# Design review: a minibinder against ParE toxin

A loop tryptophan stood out at this site on ParE, the toxin of a Bacteroidales type II toxin-antitoxin system. The rest of the site was mostly helical, mixing hydrophobic and charged side chains.

Target sequence: MVLYSLQALDDFDDIFEGLLHWDKIELSVQFTQDYISELKKQCESIPSKLIHINTTYPDHKRFDEKVHRYRRNQNTIWYIIYDIDDNKNIYINKIISNHLTIEEQE

Starting binder, 73 residues: NFDIAEQLLRVLIRIARRDRLELEIIPDPDEGTVLYILTDADGRVVARFRNPLPRSLAESGADYIRVPAGANN

Folding the sequences together gives this model.
């Protein structure tokens, strides 16, 4: 089971807000919802992993011990920072890109 | 888990507050959609679009909600 912290939910909302563009709002909403849906799919895939890799980057490690890396495109990598308990429940605590914003790729 | 239609509603309220926009929310339960309209202080429509109806709005039974510009932070 995958559980999301309040911080992780806030991260999803921040990403959503950062992707919206009013000049083509209907397309921007669809693009943004598809983008968030893909990130959610990446989080939901974590229980199926055979190996859970420890985060090594100090700024990420302060949030939790495990990382799932998702390369969205050539320029954008998402780091999903999580913990796993003895029952294989996944606790998503932070979602971080290699950029401050995600606007530069598309 | 979280619901993307609920997320959109939550984010629109947040953006409307941030940008001092009026948000109108017009559910269409028969179609299973909602119409969102954002209007600036000059009365210009900044955005007008439909999305799937969030469960929270469907359960409320509301057929029109207005979130005034500049209401609460």
């Amino acid at each position: 089971m995958v559980l999301y912290s309040l911080q992780a939910l806030d991260d999803f909302d921040d990403i959503f807000e950062g992707l919206l563009h009013w000049d083509k709002i209907e397309l921007s909403v669809q693009f943004t919802q598809d983008y968030i849906s893909e990130l959610k799919k990446q989080c939901e895939s974590i229980p199926s992993k055979l190996i859970h890799i420890n985060t090594t980057y100090p700024d990420h490690k302060r949030f939790d011990e495990k990382v799932h890396r998702y390369r969205r495109n050539q320029n954008t990598i998402w780091y999903i920072i999580y913990d796993i308990d003895d029952n294989k429940n996944i606790y998503i605590n932070k979602i971080i890109s290699n950029h401050l914003t995600i606007e530069e790729q598309e | 888990n979280f619901d993307i239609a609920e997320q959109l509603l939550r984010v629109l309220i947040r953006i409307a507050r941030r940008d001092r926009l009026e948000l109108e929310i017009i559910p269409d339960p028969d179609e299973g959609t909602v119409l969102y309209i954002l209007t600036d202080a000059d009365g210009r429509v900044v955005a007008r679009f439909r999305n799937p109806l969030p469960r929270s709005l469907a359960e409320s039974g509301a057929d029109y909600i207005r979130v005034p510009a500049g209401a609460n932070n």

Every structure and binding effect described here was computed, and none was measured. Each mutant was made from the baseline, the best design up to that point, and all substitutions were in the binder.

## 1. Positions 11 and 48

This mutant combined V to H at position 11 and R to Y at position 48. In the first helix, V11 lay against target D13, F16 and E17; in the third strand, R48 grazed target I25. With both substitutions, the binder was predicted to hold the target far less firmly. No reliable pose emerged. Histidine may have crowded the valine's slot, but neither substitution was tested alone.

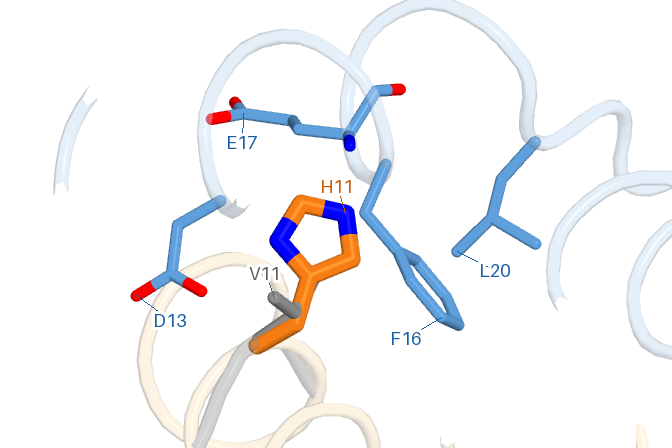
V to H at position 11, overlaid on the baseline pose, with the old side chain gray, the new orange, and target D13, F16, E17 and L20 blue. Here and below, any dashes link polar atoms that lie close in one sampled model; a bond that most other predictions lack is treated as absent in the text.

## 2. Position 38

L to W at position 38 replaced a second-strand leucine resting on target W22. Against the target, this made for a worse predicted binder. The new ring still met target W22, as binder L21 now did, but binder L12 lost that contact and binder N51 lost its hydrogen bond to target Q33. The bulky indole probably disturbed the fit.

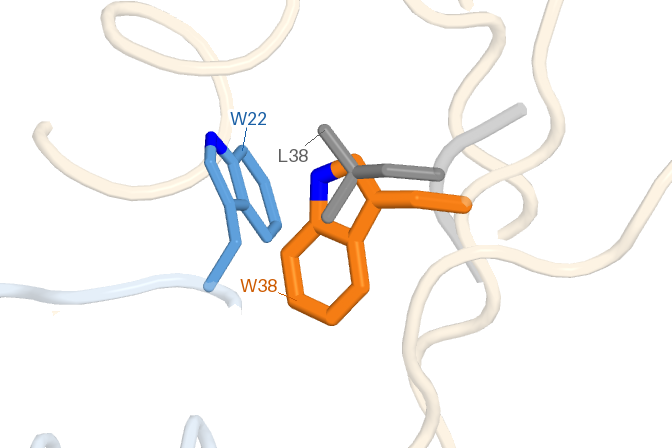
L to W at position 38, with target W22.

## 3. Positions 1, 4 and 19

N to S at position 1, I to V at position 4 and D to K at position 19 came together. Helical I4 sat against target Q33, I36 and S37; the other two hardly reached the target. Afterward, the binder showed a predicted gain in affinity and became the baseline. Binder V4 kept target Q33 and I36, adding a backbone hydrogen bond to Q33, and binder R14 bonded to the backbone of target D13. Valine may have seated the helix better, or lysine may have suited the acidic surface; their effects were not separated.

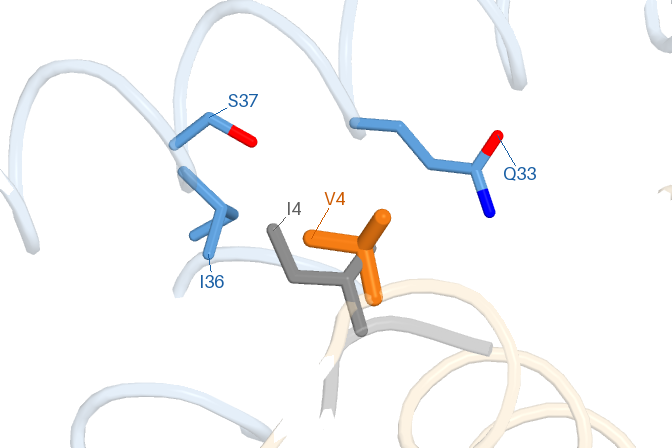
I to V at position 4, with target Q33, I36 and S37.

## 4. Position 18

R to N at position 18 replaced a helical arginine salt-bridged to target E17. With asparagine, the modelled binder held the target less firmly. Short and neutral, N18 scarcely reached target E17, so the missing charge pair was the likely cost.

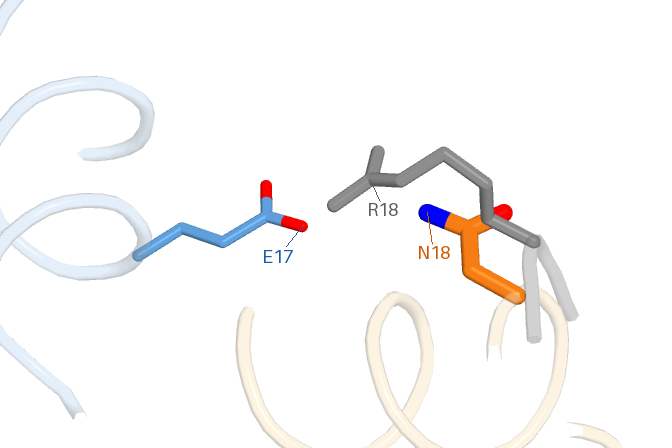
R to N at position 18, with target E17.

## 5. Position 51

N to H at position 51 changed a third-strand residue hydrogen-bonded to target Q33. The substitution made for a worse binder in the prediction. Histidine kept that bond, but binder F2 and V4 lost backbone hydrogen bonds to target K40 and Q33, respectively. The ring may have shifted the binder's N-terminal end.

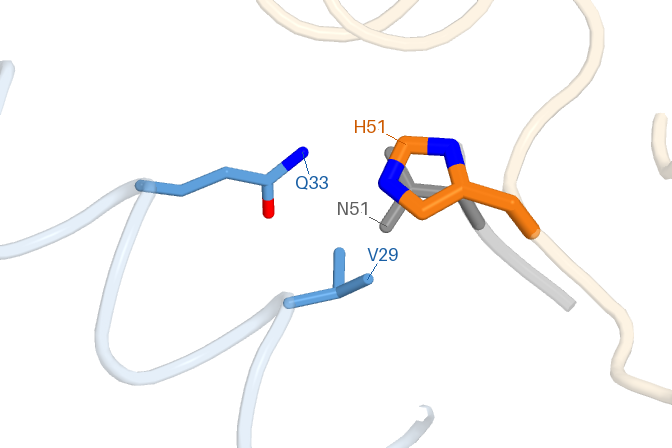
N to H at position 51, with target V29 and Q33.

## 6. Positions 2, 7 and 51

This mutant carried F to V at position 2, Q to S at position 7 and N to E at position 51. Loop residue F2 nestled among target L9, F12, I36 and K40. Helical Q7 touched target F16 and hydrogen-bonded to target D13 and the F12 backbone, while N51 bonded to target Q33. After the substitutions, computed affinity matched the baseline, which was retained. V2 touched target Y4, F12 and K40, S7 kept target D13 and F16, and E51 leaned on target V29. These contacts may have offset the losses.

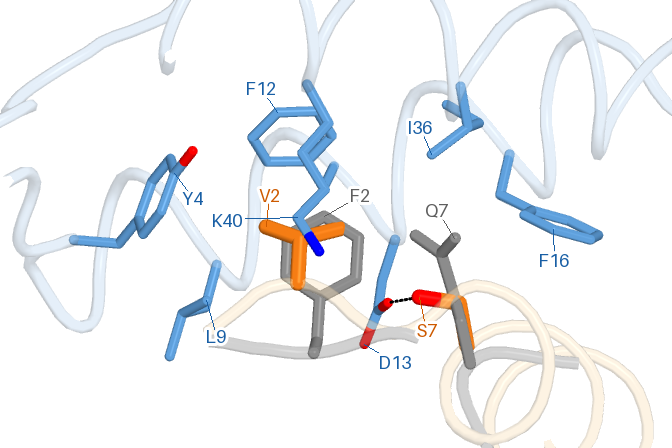
F to V at position 2 and Q to S at position 7, with target Y4, F12, D13, F16 and K40.

## 7. Position 7

Q to L at position 7 removed the amide that bonded to target F12 and D13. With leucine, the binder was expected to hold the target about as firmly, and the baseline stayed. L7 lay against target F12, D13 and F16, suggesting that nonpolar contact could stand in for those hydrogen bonds.

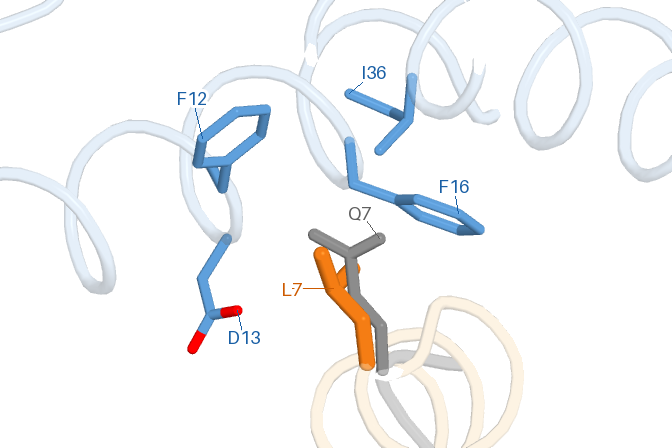
Q to L at position 7, with target F12, D13 and F16.

## 8. Position 49

F to R at position 49 replaced a third-strand ring covering target I25, E26 and V29. Against the target, this made for a far worse predicted binder. Arginine touched target V29 and bonded to the E26 backbone, but left I25. A flexible, charged chain was probably poor cover for this largely hydrophobic patch.

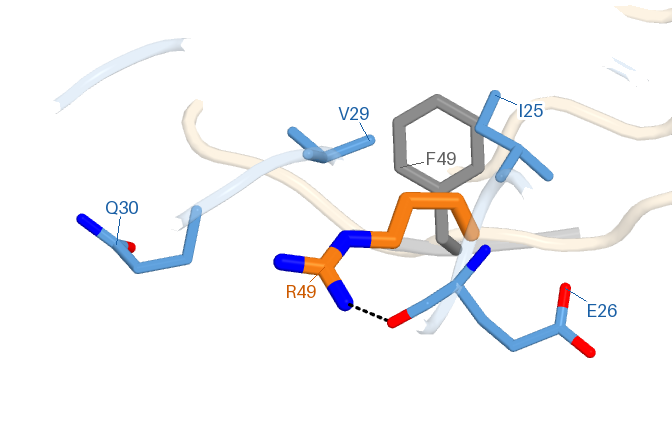
F to R at position 49, with target I25, E26 and V29.

## 9. Positions 2, 8 and 46

F to Y at position 2 accompanied L to S at position 8 and V to A at position 46. F2 occupied the patch around target F12, helical L8 met target F16 and V29, and third-strand V46 brushed target W22. Afterward, the binder showed a large predicted loss in affinity and could not be placed reliably. Losing leucine's hydrophobic bulk was a plausible but unisolated cause.

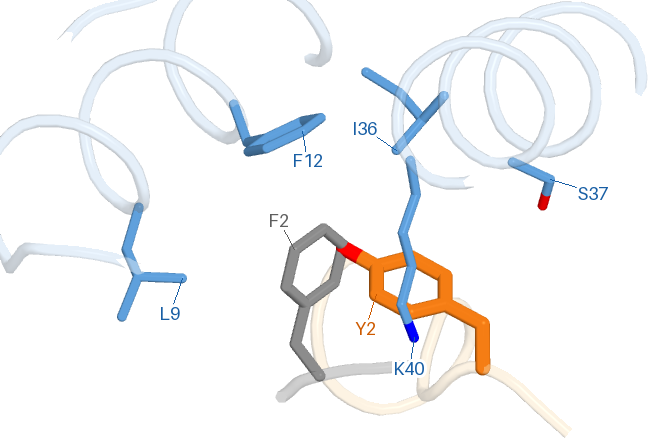
F to Y at position 2, overlaid on the baseline pose, with target L9, F12, I36 and K40.

## 10. Position 47

A to M at position 47 enlarged a third-strand residue lying against target W22 and I25. With methionine, the modelled binder held the target far less firmly. M47 touched the same residues, but binder V4 and R14 lost their hydrogen bonds to target Q33 and D13. The longer chain probably wedged the surfaces apart.

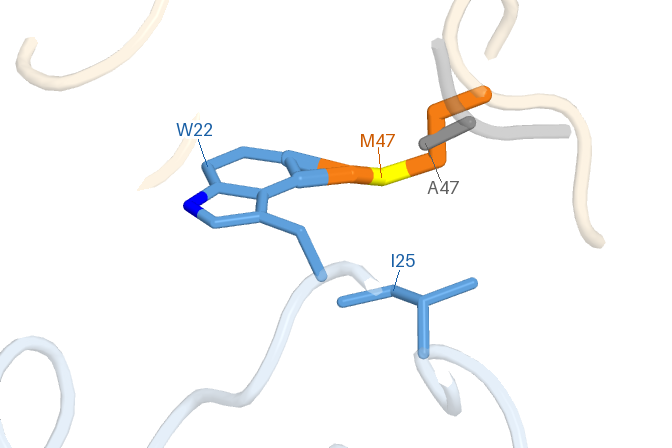
A to M at position 47, with target W22 and I25.

## 11. Position 19

K to R at position 19 exchanged a helical lysine that only skimmed target W22. This made for an essentially unchanged binder in the prediction, and lysine stayed. Arginine made fuller contact with target W22, which apparently added little.

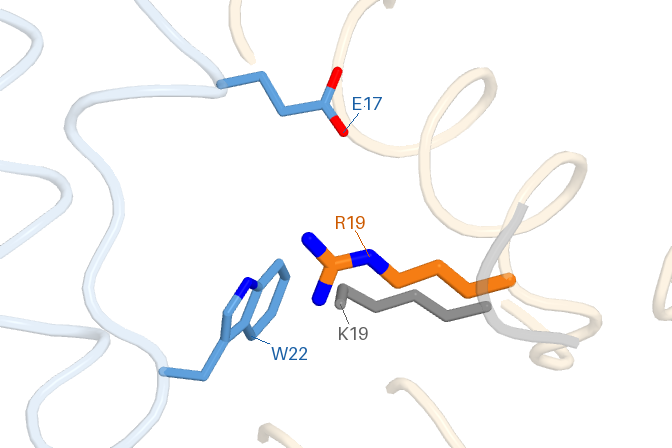
K to R at position 19, with target E17 and W22.

## 12. Positions 5 and 8

A to G at position 5 and L to V at position 8 both fell in the first helix. A5 grazed target Q33, while L8 spanned target F16 and V29. After the pair, the binder showed a large loss in computed affinity. V8 touched target F16 and Q33 but no longer V29. Its shorter reach, glycine's tendency to loosen helices, or both could have been responsible.

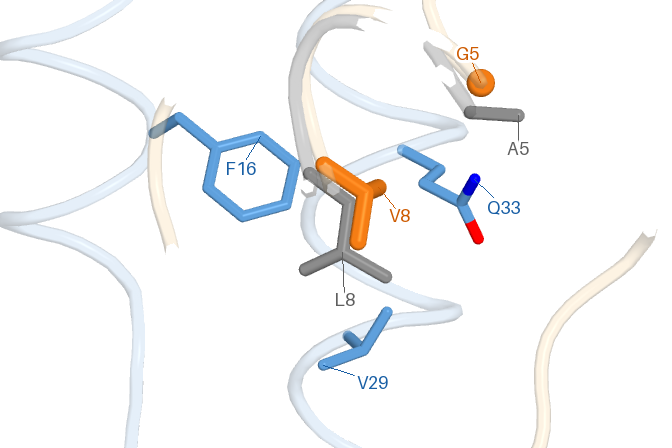
L to V at position 8 and A to G at position 5, with target F16, V29 and Q33.

## 13. Positions 2, 10 and 49

This mutant joined F to T at position 2, R to Y at position 10 and F to K at position 49. The phenylalanines covered the patches around target F12 and V29, and helical R10 paired with target D13. With all three, the binder was predicted to hold the target far less firmly. No dependable pose was found. Removing two aromatic contacts and a salt bridge together was probably too much.

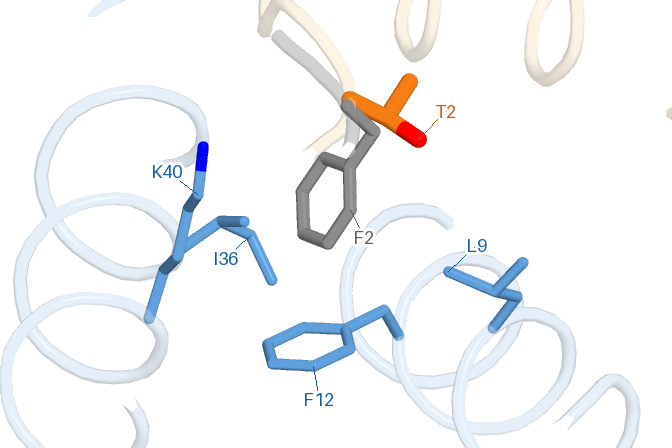
F to T at position 2, overlaid on the baseline pose, with target L9, F12, I36 and K40.

## 14. Position 7

Q to V at position 7 replaced the glutamine contacting target F12, D13 and F16. Against the target, valine made for a better predicted binder, which became the baseline. V7 rested on target D13 and F16, and binder R14 gained a salt bridge to target D13, although binder F2 and V4 lost their backbone hydrogen bonds. Since leucine had brought no gain, valine's compact shape probably mattered beyond hydrophobicity alone.

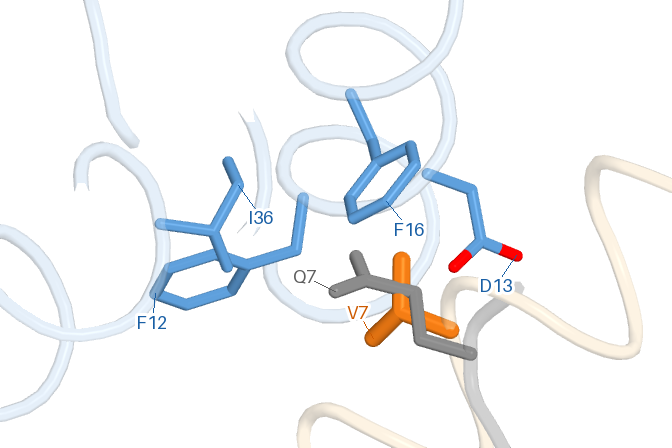
Q to V at position 7, with target F12, D13 and F16.

## 15. Positions 7, 19 and 31

V to Q at position 7 came with K to Y at position 19 and E to D at position 31. V7 touched target D13 and F16, K19 now lay on target W22, and loop residue E31 had no lasting contact. Afterward, the binder showed a predicted loss in affinity. Q7 recovered its hydrogen bonds, Y19 met target W22, and D31 stayed clear. Undoing the valine was the likeliest cause, given the preceding mutant.

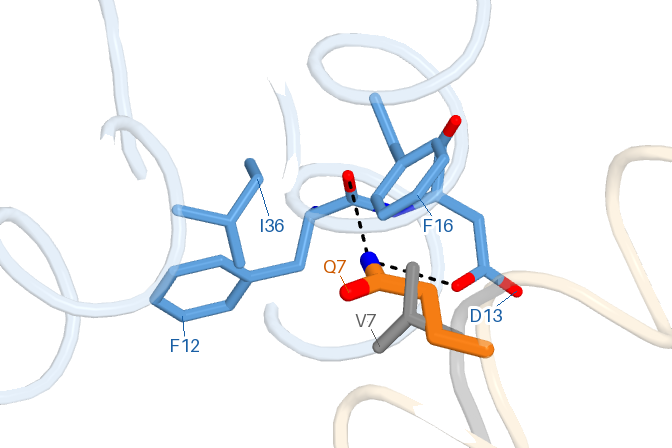
V to Q at position 7, with target F12, D13 and F16.

## 16. Positions 2 and 46

F to W at position 2 was paired with V to R at position 46. F2 touched target Y4, L9, F12 and K40, while V46 brushed target W22. With both, the modelled binder held the target more firmly and became the baseline. W2 kept those contacts and added target I36; R46 remained peripheral. The indole may have filled the patch better, or arginine may have complemented the site's negative charge.

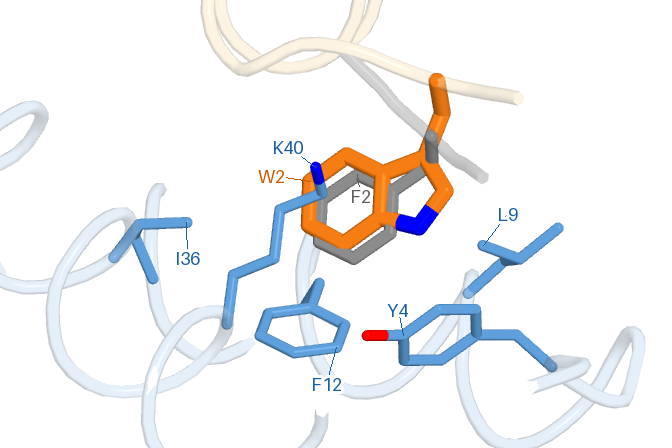
F to W at position 2, with target Y4, L9, F12, I36 and K40.

## 17. Positions 2, 38 and 41

This mutant combined W to F at position 2, L to F at position 38 and A to E at position 41. W2 covered target Y4, L9, F12, I36 and K40, L38 met target W22, and loop residue A41 had no stable partner. Together they made for a predicted binder about equal to the baseline, which was kept. F2 gave up target I36, F38 kept target W22, and E41 stayed clear. Tryptophan therefore seemed dispensable, unless the other substitutions compensated.

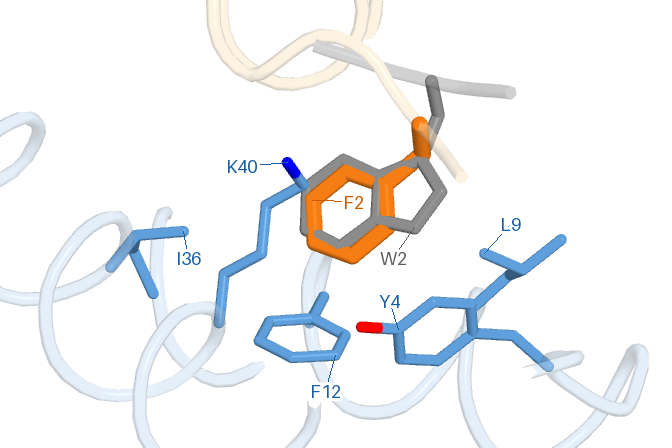
W to F at position 2, with target Y4, L9, F12, I36 and K40.

## The resulting design

Mutant 16 was the best overall, predicted to bind far better than the start, with a confidently modelled interface. It carried S1, W2, V4, V7, K19 and R46.

Final sequence: SWDVAEVLLRVLIRIARRKRLELEIIPDPDEGTVLYILTDADGRVRARFRNPLPRSLAESGADYIRVPAGANN

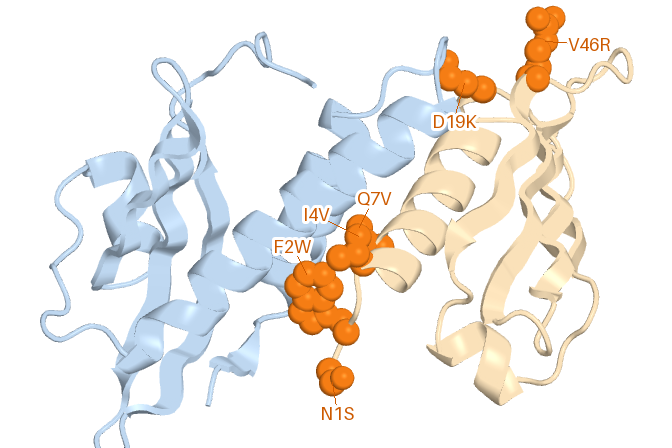
The final complex, target pale blue and binder pale orange, with side chains that differ from the start as orange spheres.

## What the target wanted

The predictions favored a binder helix with a hydrophobic face: compact valines at positions 4, 7 and 11, and leucine at 8 reaching target F16 and V29. Alongside, binder R10, R14 and R18 paired with the acidic stretch of target D13, D14 and E17. Position 2 suited a hydrophobic residue on the patch around target F12, though not necessarily tryptophan.

On the binder's strands, they favored leucine or perhaps phenylalanine at 38, a small alanine at 47 against target W22, phenylalanine at 49 over target I25 and V29, and asparagine at 51. Single substitutions argued against asparagine at 18, tryptophan at 38, methionine at 47, arginine at 49 and histidine at 51. Shrinking position 8 or placing histidine at 11 also looked unfavorable, although that evidence came only from combined substitutions.